# Nanobody design against an EF1B beta/delta guanine nucleotide exchange domain

The target is the translation elongation factor EF1B beta/delta subunit guanine nucleotide exchange domain-containing protein from the TACK group.

Target sequence: MDMAKMGLIYKINPREPGKETIDSIIYKIKEIAEELGGEFLDYKIEPIAFGLYSVTILVSVDESDEVFPSKFESNISNLGEVSSIENVGMTRL

Starting nanobody, also numbered sequentially from its first residue: EVQLVESGGGLVQTGDSLRLSCAASGSIGSILIMAWFRQAPGKQRELVARVILWSYTNYADFAKVRFTISRDTAKQTVYLQMSSLRPEDTAVYYCAVDVDYRWYWGQGTQVTVSS

All structures and binding outcomes described here are computed, not measured in an experiment.

**Round 1.** I31Q in CDR1 and Y56I in CDR2 are made together on the starting design, the first incumbent. Predicted binding is sharply reduced, and the incumbent stays. Before the change, binder I31 makes a backbone hydrogen bond to target K44, while binder Y56 lies against target L41, L58 and L93 and makes a backbone hydrogen bond to target D42. With both substitutions, the model no longer settles on a reliable placement, so the new contacts cannot be read. Isoleucine is greasy but lacks tyrosine's aromatic ring, which may matter here; the pairing leaves each substitution's share unknown.

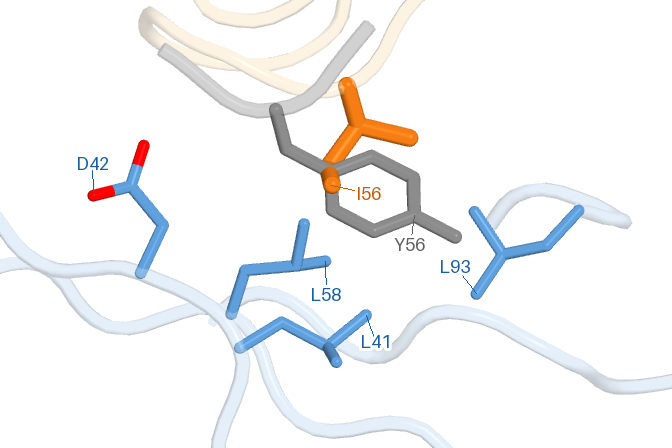
Close-up of Y56I, with the old side chain in gray, the new one in orange and target residues L41, D42, L58 and L93 in blue. In every panel, a dashed line is a polar contact in that particular model; the description keeps to bonds found in a majority of the models.

**Round 2.** S30N in CDR1 is paired with Y56H in CDR2, again on the starting design. Predicted affinity is much lower, so the incumbent is unchanged. Binder S30 has only slight contact with target K44 and E46 at this stage, whereas Y56 has the larger role described above. No dependable pose remains for either new residue. Histidine is aromatic but smaller and more polar than tyrosine, so it may suit the target's leucines less well. The effect of S30N cannot be separated out.

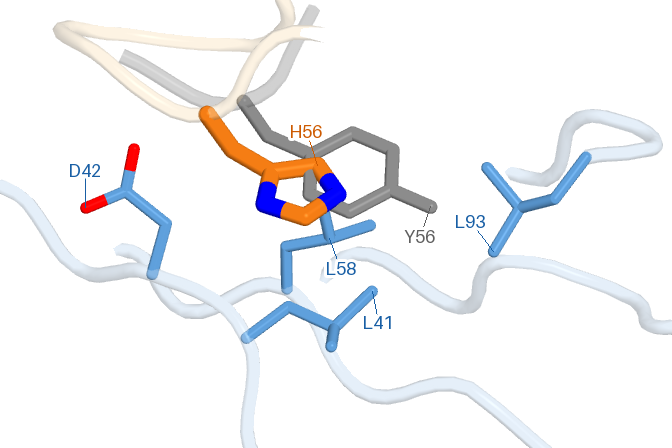
Close-up of Y56H beside target residues L41, D42, L58 and L93.

**Round 3.** The substitutions are I31V and Y56R. Together they leave predicted binding far weaker, and the starting design remains the incumbent. Valine is a close relative of isoleucine, and the contact at position 31 comes from the backbone; arginine, by contrast, replaces an aromatic side chain with a long, charged one. That charge is probably a poor match for target L41, L58 and L93. This is only an inference, because the modelled complex again lacks a trustworthy arrangement and the two changes are not tested apart.

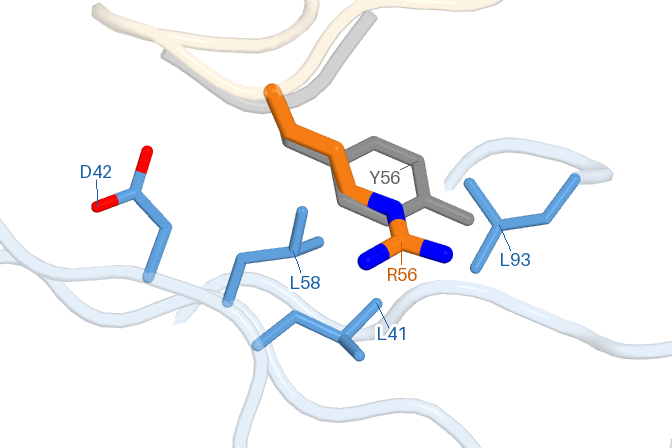
Close-up of Y56R beside target residues L41, D42, L58 and L93.

**Round 4.** Y101R, a single substitution in CDR3, is made on the starting design. Predicted binding is improved, and the Y101R design becomes the incumbent. The original tyrosine hydrogen-bonds to target N87 and to the backbone of target G89, and rests against target V88 and G89. Arginine keeps the hydrogen bond to N87 and the contact with V88, gives up G89, and adds side-chain hydrogen bonds to the backbone of N87 and V88. A long, polar side chain seems well suited to this strand, where exposed backbone can be hydrogen-bonded.

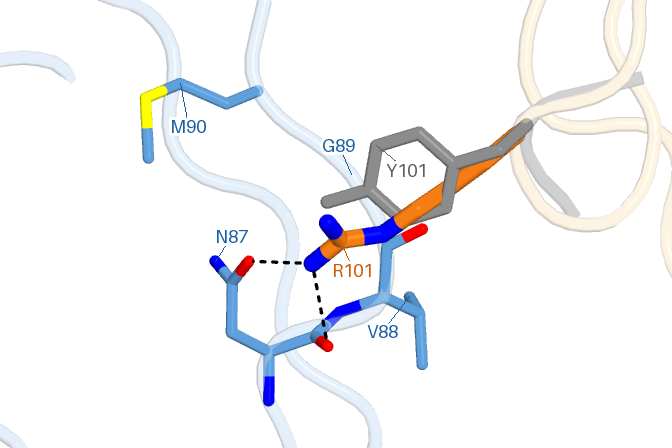
Close-up of Y101R beside target residues N87, V88, G89 and M90.

**Round 5.** I33Q changes a CDR1 residue of the new incumbent. Predicted binding is unchanged, and the substitution is not carried forward. Binder I33 sits against target T91; glutamine, similar in length but polar, keeps only a faint contact there. Since weakening this contact costs nothing in the prediction, it probably contributes little to the interface.

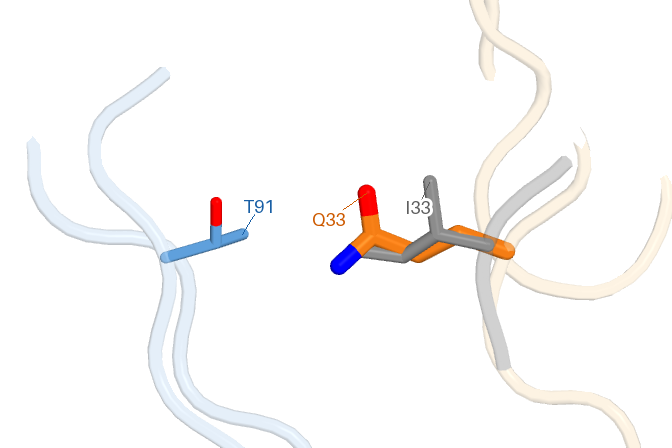
Close-up of I33Q beside target residue T91.

**Round 6.** Y56G is made alone on the Y101R incumbent. Predicted affinity drops steeply, and the incumbent holds. In this design, Y56 packs against target L41 and L58 and makes its backbone hydrogen bond to target D42. Glycine has no side chain with which to cover those leucines, a likely reason for the loss. The model finds no reliable pose, so the fate of the backbone bond is unknown. Unlike the earlier changes at this position, this one stands alone, and the loss can be assigned to residue 56.

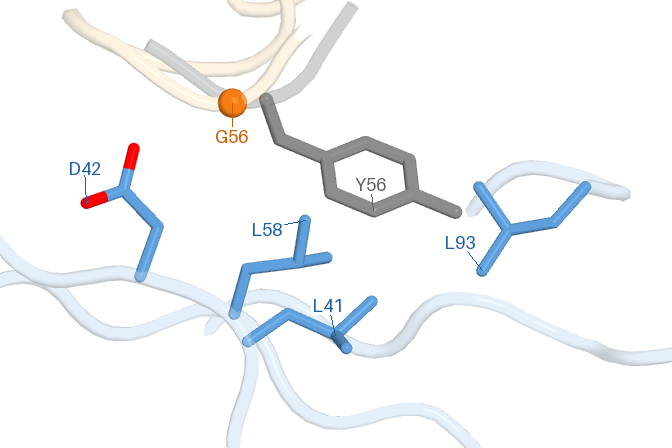
Close-up of Y56G beside target residues L41, D42, L58 and L93.

**Round 7.** S30P in CDR1 and R101T in CDR3 are combined. The result is a large predicted loss of binding, and the incumbent stays in place. Binder S30 now hydrogen-bonds to target K44 and E46; proline retains just a slight contact with E46. At position 101, threonine loses all of arginine's hydrogen bonds to target N87 and V88 and has only marginal contact with V88. The backbone bond from binder I31 to target K44 also disappears, and binder R71 comes near K44, which carries the same charge. Binder L53 gains contact with target D42 and Y43, but this does not make up the difference. Threonine is probably too short to replace arginine, though S30P may share the blame.

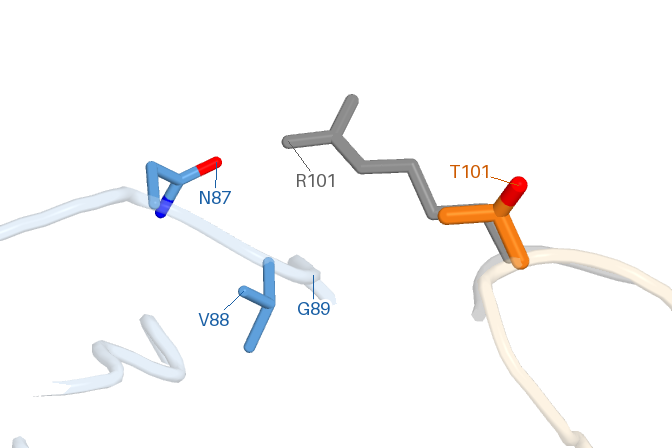
Close-up of R101T beside target residues N87, V88 and G89.

**Round 8.** R50I and L53E, both in CDR2, are introduced together. Predicted binding is greatly reduced, and the incumbent is kept. Binder R50 hydrogen-bonds to target T91 and to the backbone of target R92, while binder L53 packs against target T56, I57 and L58. The pair leaves no dependable pose. Isoleucine cannot form R50's side-chain hydrogen bonds, and glutamate puts a negative charge where a greasy residue had been; either could account for the loss.

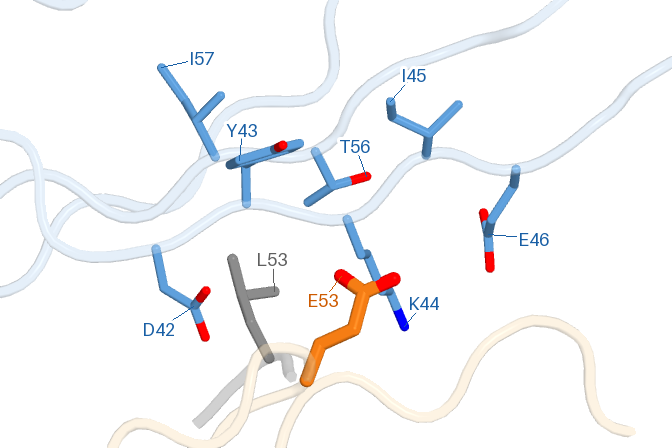
Close-up of L53E, laid onto the earlier design's pose, with target residues D42, Y43, K44, I45, E46, T56 and I57.

**Round 9.** R50I is now made by itself. Predicted affinity is again much lower, with the incumbent retained. Isoleucine has no lasting contact with the target, so the hydrogen bonds to target T91 and the R92 backbone are gone. Losses also appear elsewhere: binder S30 no longer bonds to target E46, and the backbone bonds from binder I31 to K44 and from binder W54 to D42 vanish. Replacing a polar, charged side chain with a purely greasy one is the likely cause. R50I is therefore damaging without L53E, whose own effect remains unknown.

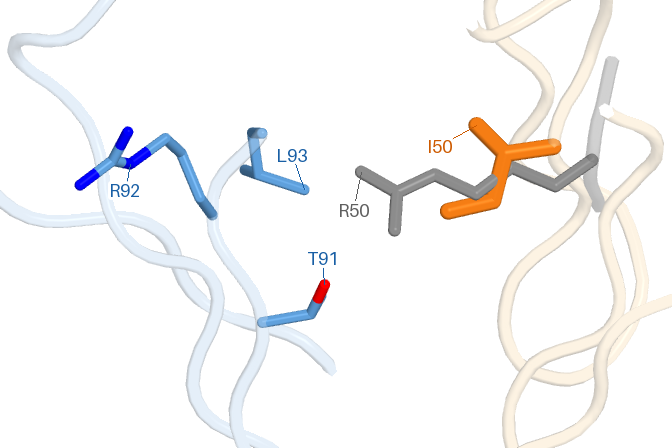
Close-up of R50I beside target residues T91, R92 and L93.

**Round 10.** This round combines R50S with R101S. Predicted binding falls by a large margin, and the incumbent does not change. S50 makes no steady contact with the target, while S101 keeps a single hydrogen bond, to the backbone of target V88. Binder S55 also loses its side-chain bond to target D42. New packing by binder I33 on target I9 and by binder N58 on target L93 does not compensate. Serine is polar but short, and probably cannot reach what arginine reaches at either position; the division of the loss between them is unresolved.

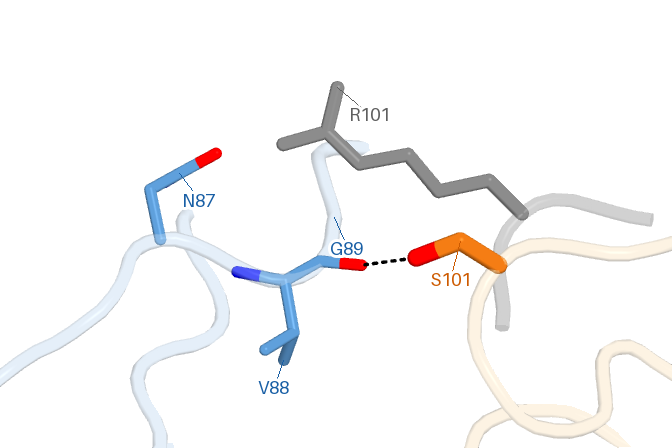
Close-up of R101S beside target residues N87, V88 and G89.

**Round 11.** R50H is tested alone. It brings a large drop in predicted affinity and is not adopted. Histidine has only a glancing contact with target T91 and makes no hydrogen bond to the R92 backbone; the backbone bond from binder I31 to target K44 is lost too. Histidine can hydrogen-bond, but it is shorter than arginine, which may be why it cannot fill the same role.

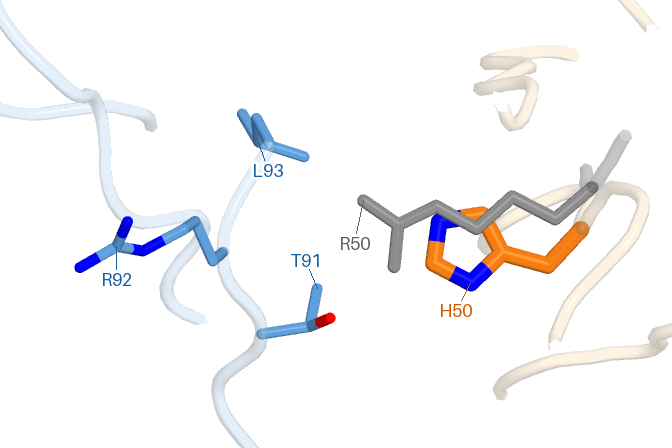
Close-up of R50H beside target residues T91, R92 and L93.

**Round 12.** I31D and Y56F are made together. Predicted binding is sharply lower, and the incumbent remains. D31 preserves the backbone bond to target K44, and F56 still packs against target L41 and L58, with L93 added. What disappears is the backbone bond from position 56 to target D42 and the bond from binder S30 to target E46. The negative charge of D31 may be unwelcome near E46, but the retained contacts do not fully explain so large a loss, nor show which substitution causes it.

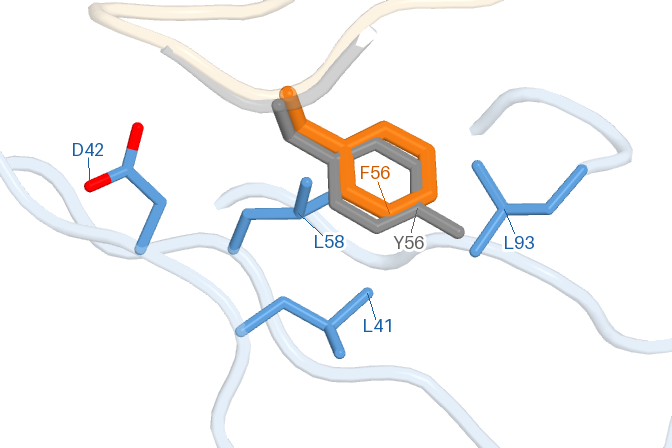
Close-up of Y56F beside target residues L41, D42, L58 and L93.

**Round 13.** L32F in CDR1 and W54K in CDR2 are paired. Predicted binding is reduced, plainly but less severely than in the previous round, and the incumbent stays. F32 still packs against target I9 and V88. K54 keeps the backbone bond to target D42 and gains one to the backbone of target Y43, but gives up tryptophan's packing on target K44. Lysine's positive charge near K44 is a plausible drawback, though L32F could also contribute.

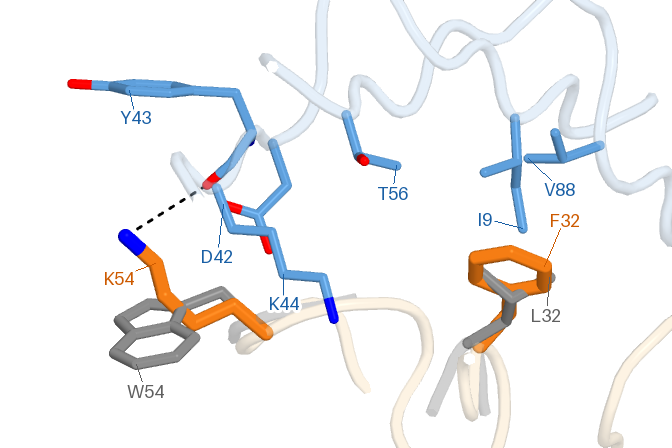
Close-up of L32F and W54K with target residues I9, D42, Y43, K44, T56 and V88.

**Round 14.** W54M in CDR2 is combined with D100S in CDR3. Predicted binding is improved, and this design, which also carries Y101R, becomes the incumbent. M54 preserves both the backbone bond to target D42 and the packing on target K44. Position 100 has no steady target contact before or after. Elsewhere, binder L53 adds contacts with target D42 and Y43, while R101 loses its bond to the V88 backbone. The wider L53 contact may help, but the two substitutions are never separated.

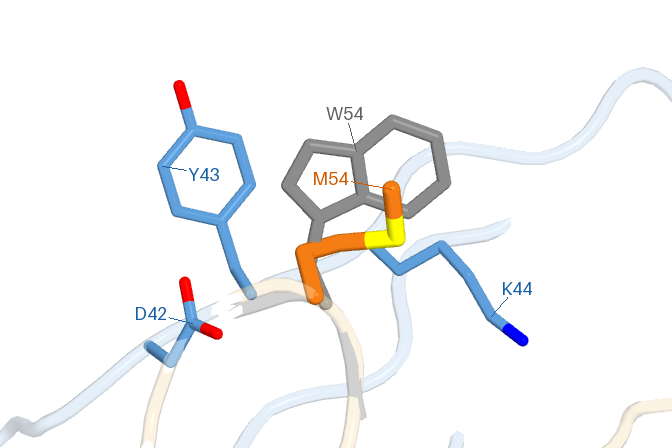
Close-up of W54M beside target residues D42, Y43 and K44.

**Round 15.** L32I and S55P are made on the new incumbent. Predicted affinity is far lower, and neither is kept. Binder L32 packs on target I9 and V88; binder S55 bonds to target D42 through both backbone and side chain. No reliable pose survives. Proline lacks serine's side-chain hydrogen bonding and a backbone NH, so S55P is a reasonable suspect, but L32I cannot be cleared.

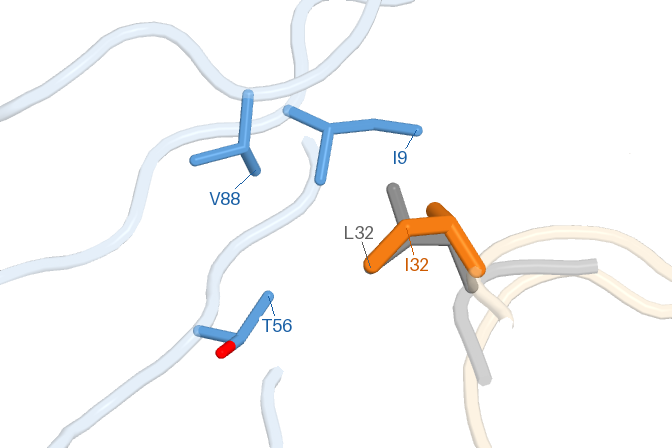
Close-up of L32I beside target residues I9, T56 and V88.

**Round 16.** S55R is made alone. Predicted binding is unchanged, and the incumbent stands. Arginine keeps the backbone bond to target D42, replaces serine's side-chain bond with a salt bridge and packing on D42, and adds a bond to the backbone of target Y43. The contacts do not explain why these apparent gains bring no predicted benefit.

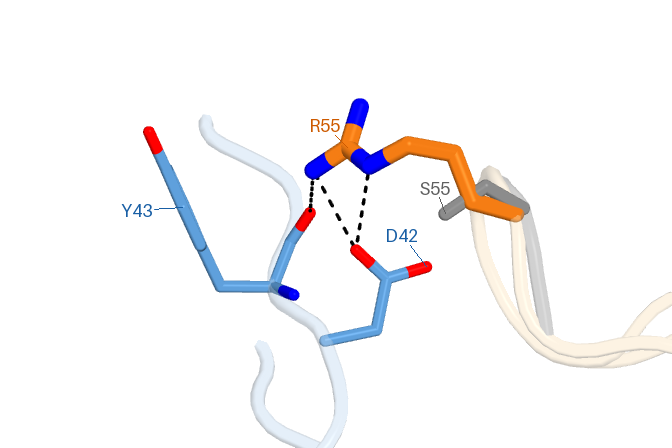
Close-up of S55R beside target residues D42 and Y43.

The best design overall is therefore the incumbent from round 14, which carries W54M, D100S and Y101R. Its predicted binding is far better than that of the starting design.

Final design: EVQLVESGGGLVQTGDSLRLSCAASGSIGSILIMAWFRQAPGKQRELVARVILMSYTNYADFAKVRFTISRDTAKQTVYLQMSSLRPEDTAVYYCAVDVSRRWYWGQGTQVTVSS

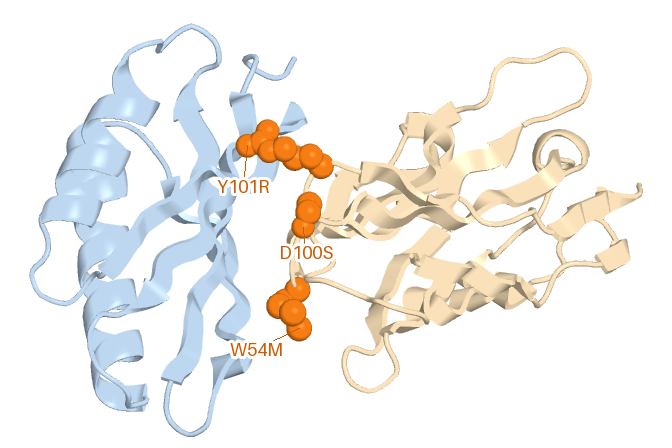
The whole final complex, with the target in pale blue, the binder in pale orange and the side chains that differ from the start as orange spheres.

**What this target wants from a binder.** The predictions favor arginine at position 50, where its side chain bonds to target T91 and the R92 backbone: isoleucine and histidine each fail alone, and serine fails alongside R101S. They favor tyrosine at position 56, against target L41, L58 and L93. Glycine fails there alone; isoleucine, histidine, arginine and phenylalanine fail only in pairs, so those verdicts are less certain. At position 101, arginine is preferred to tyrosine for bonding to target N87 and its backbone, while the short replacements threonine and serine appear only in losing pairs.

Greasy residues at 32 and 53 suit target I9 and V88, and T56, I57 and L58, respectively, but no substitution at either is tested alone. Methionine at 54 accompanies a gain and lysine a loss, each with a partner. Position 55 accepts serine or arginine facing D42, with proline doubtful. Position 33 tolerates a polar replacement. At 30 and 31, near target K44 and E46, every change comes in a losing pair, so keeping serine and isoleucine is the cautious choice. Above all, the predictions advise against giving up R50 or the side chain of Y56.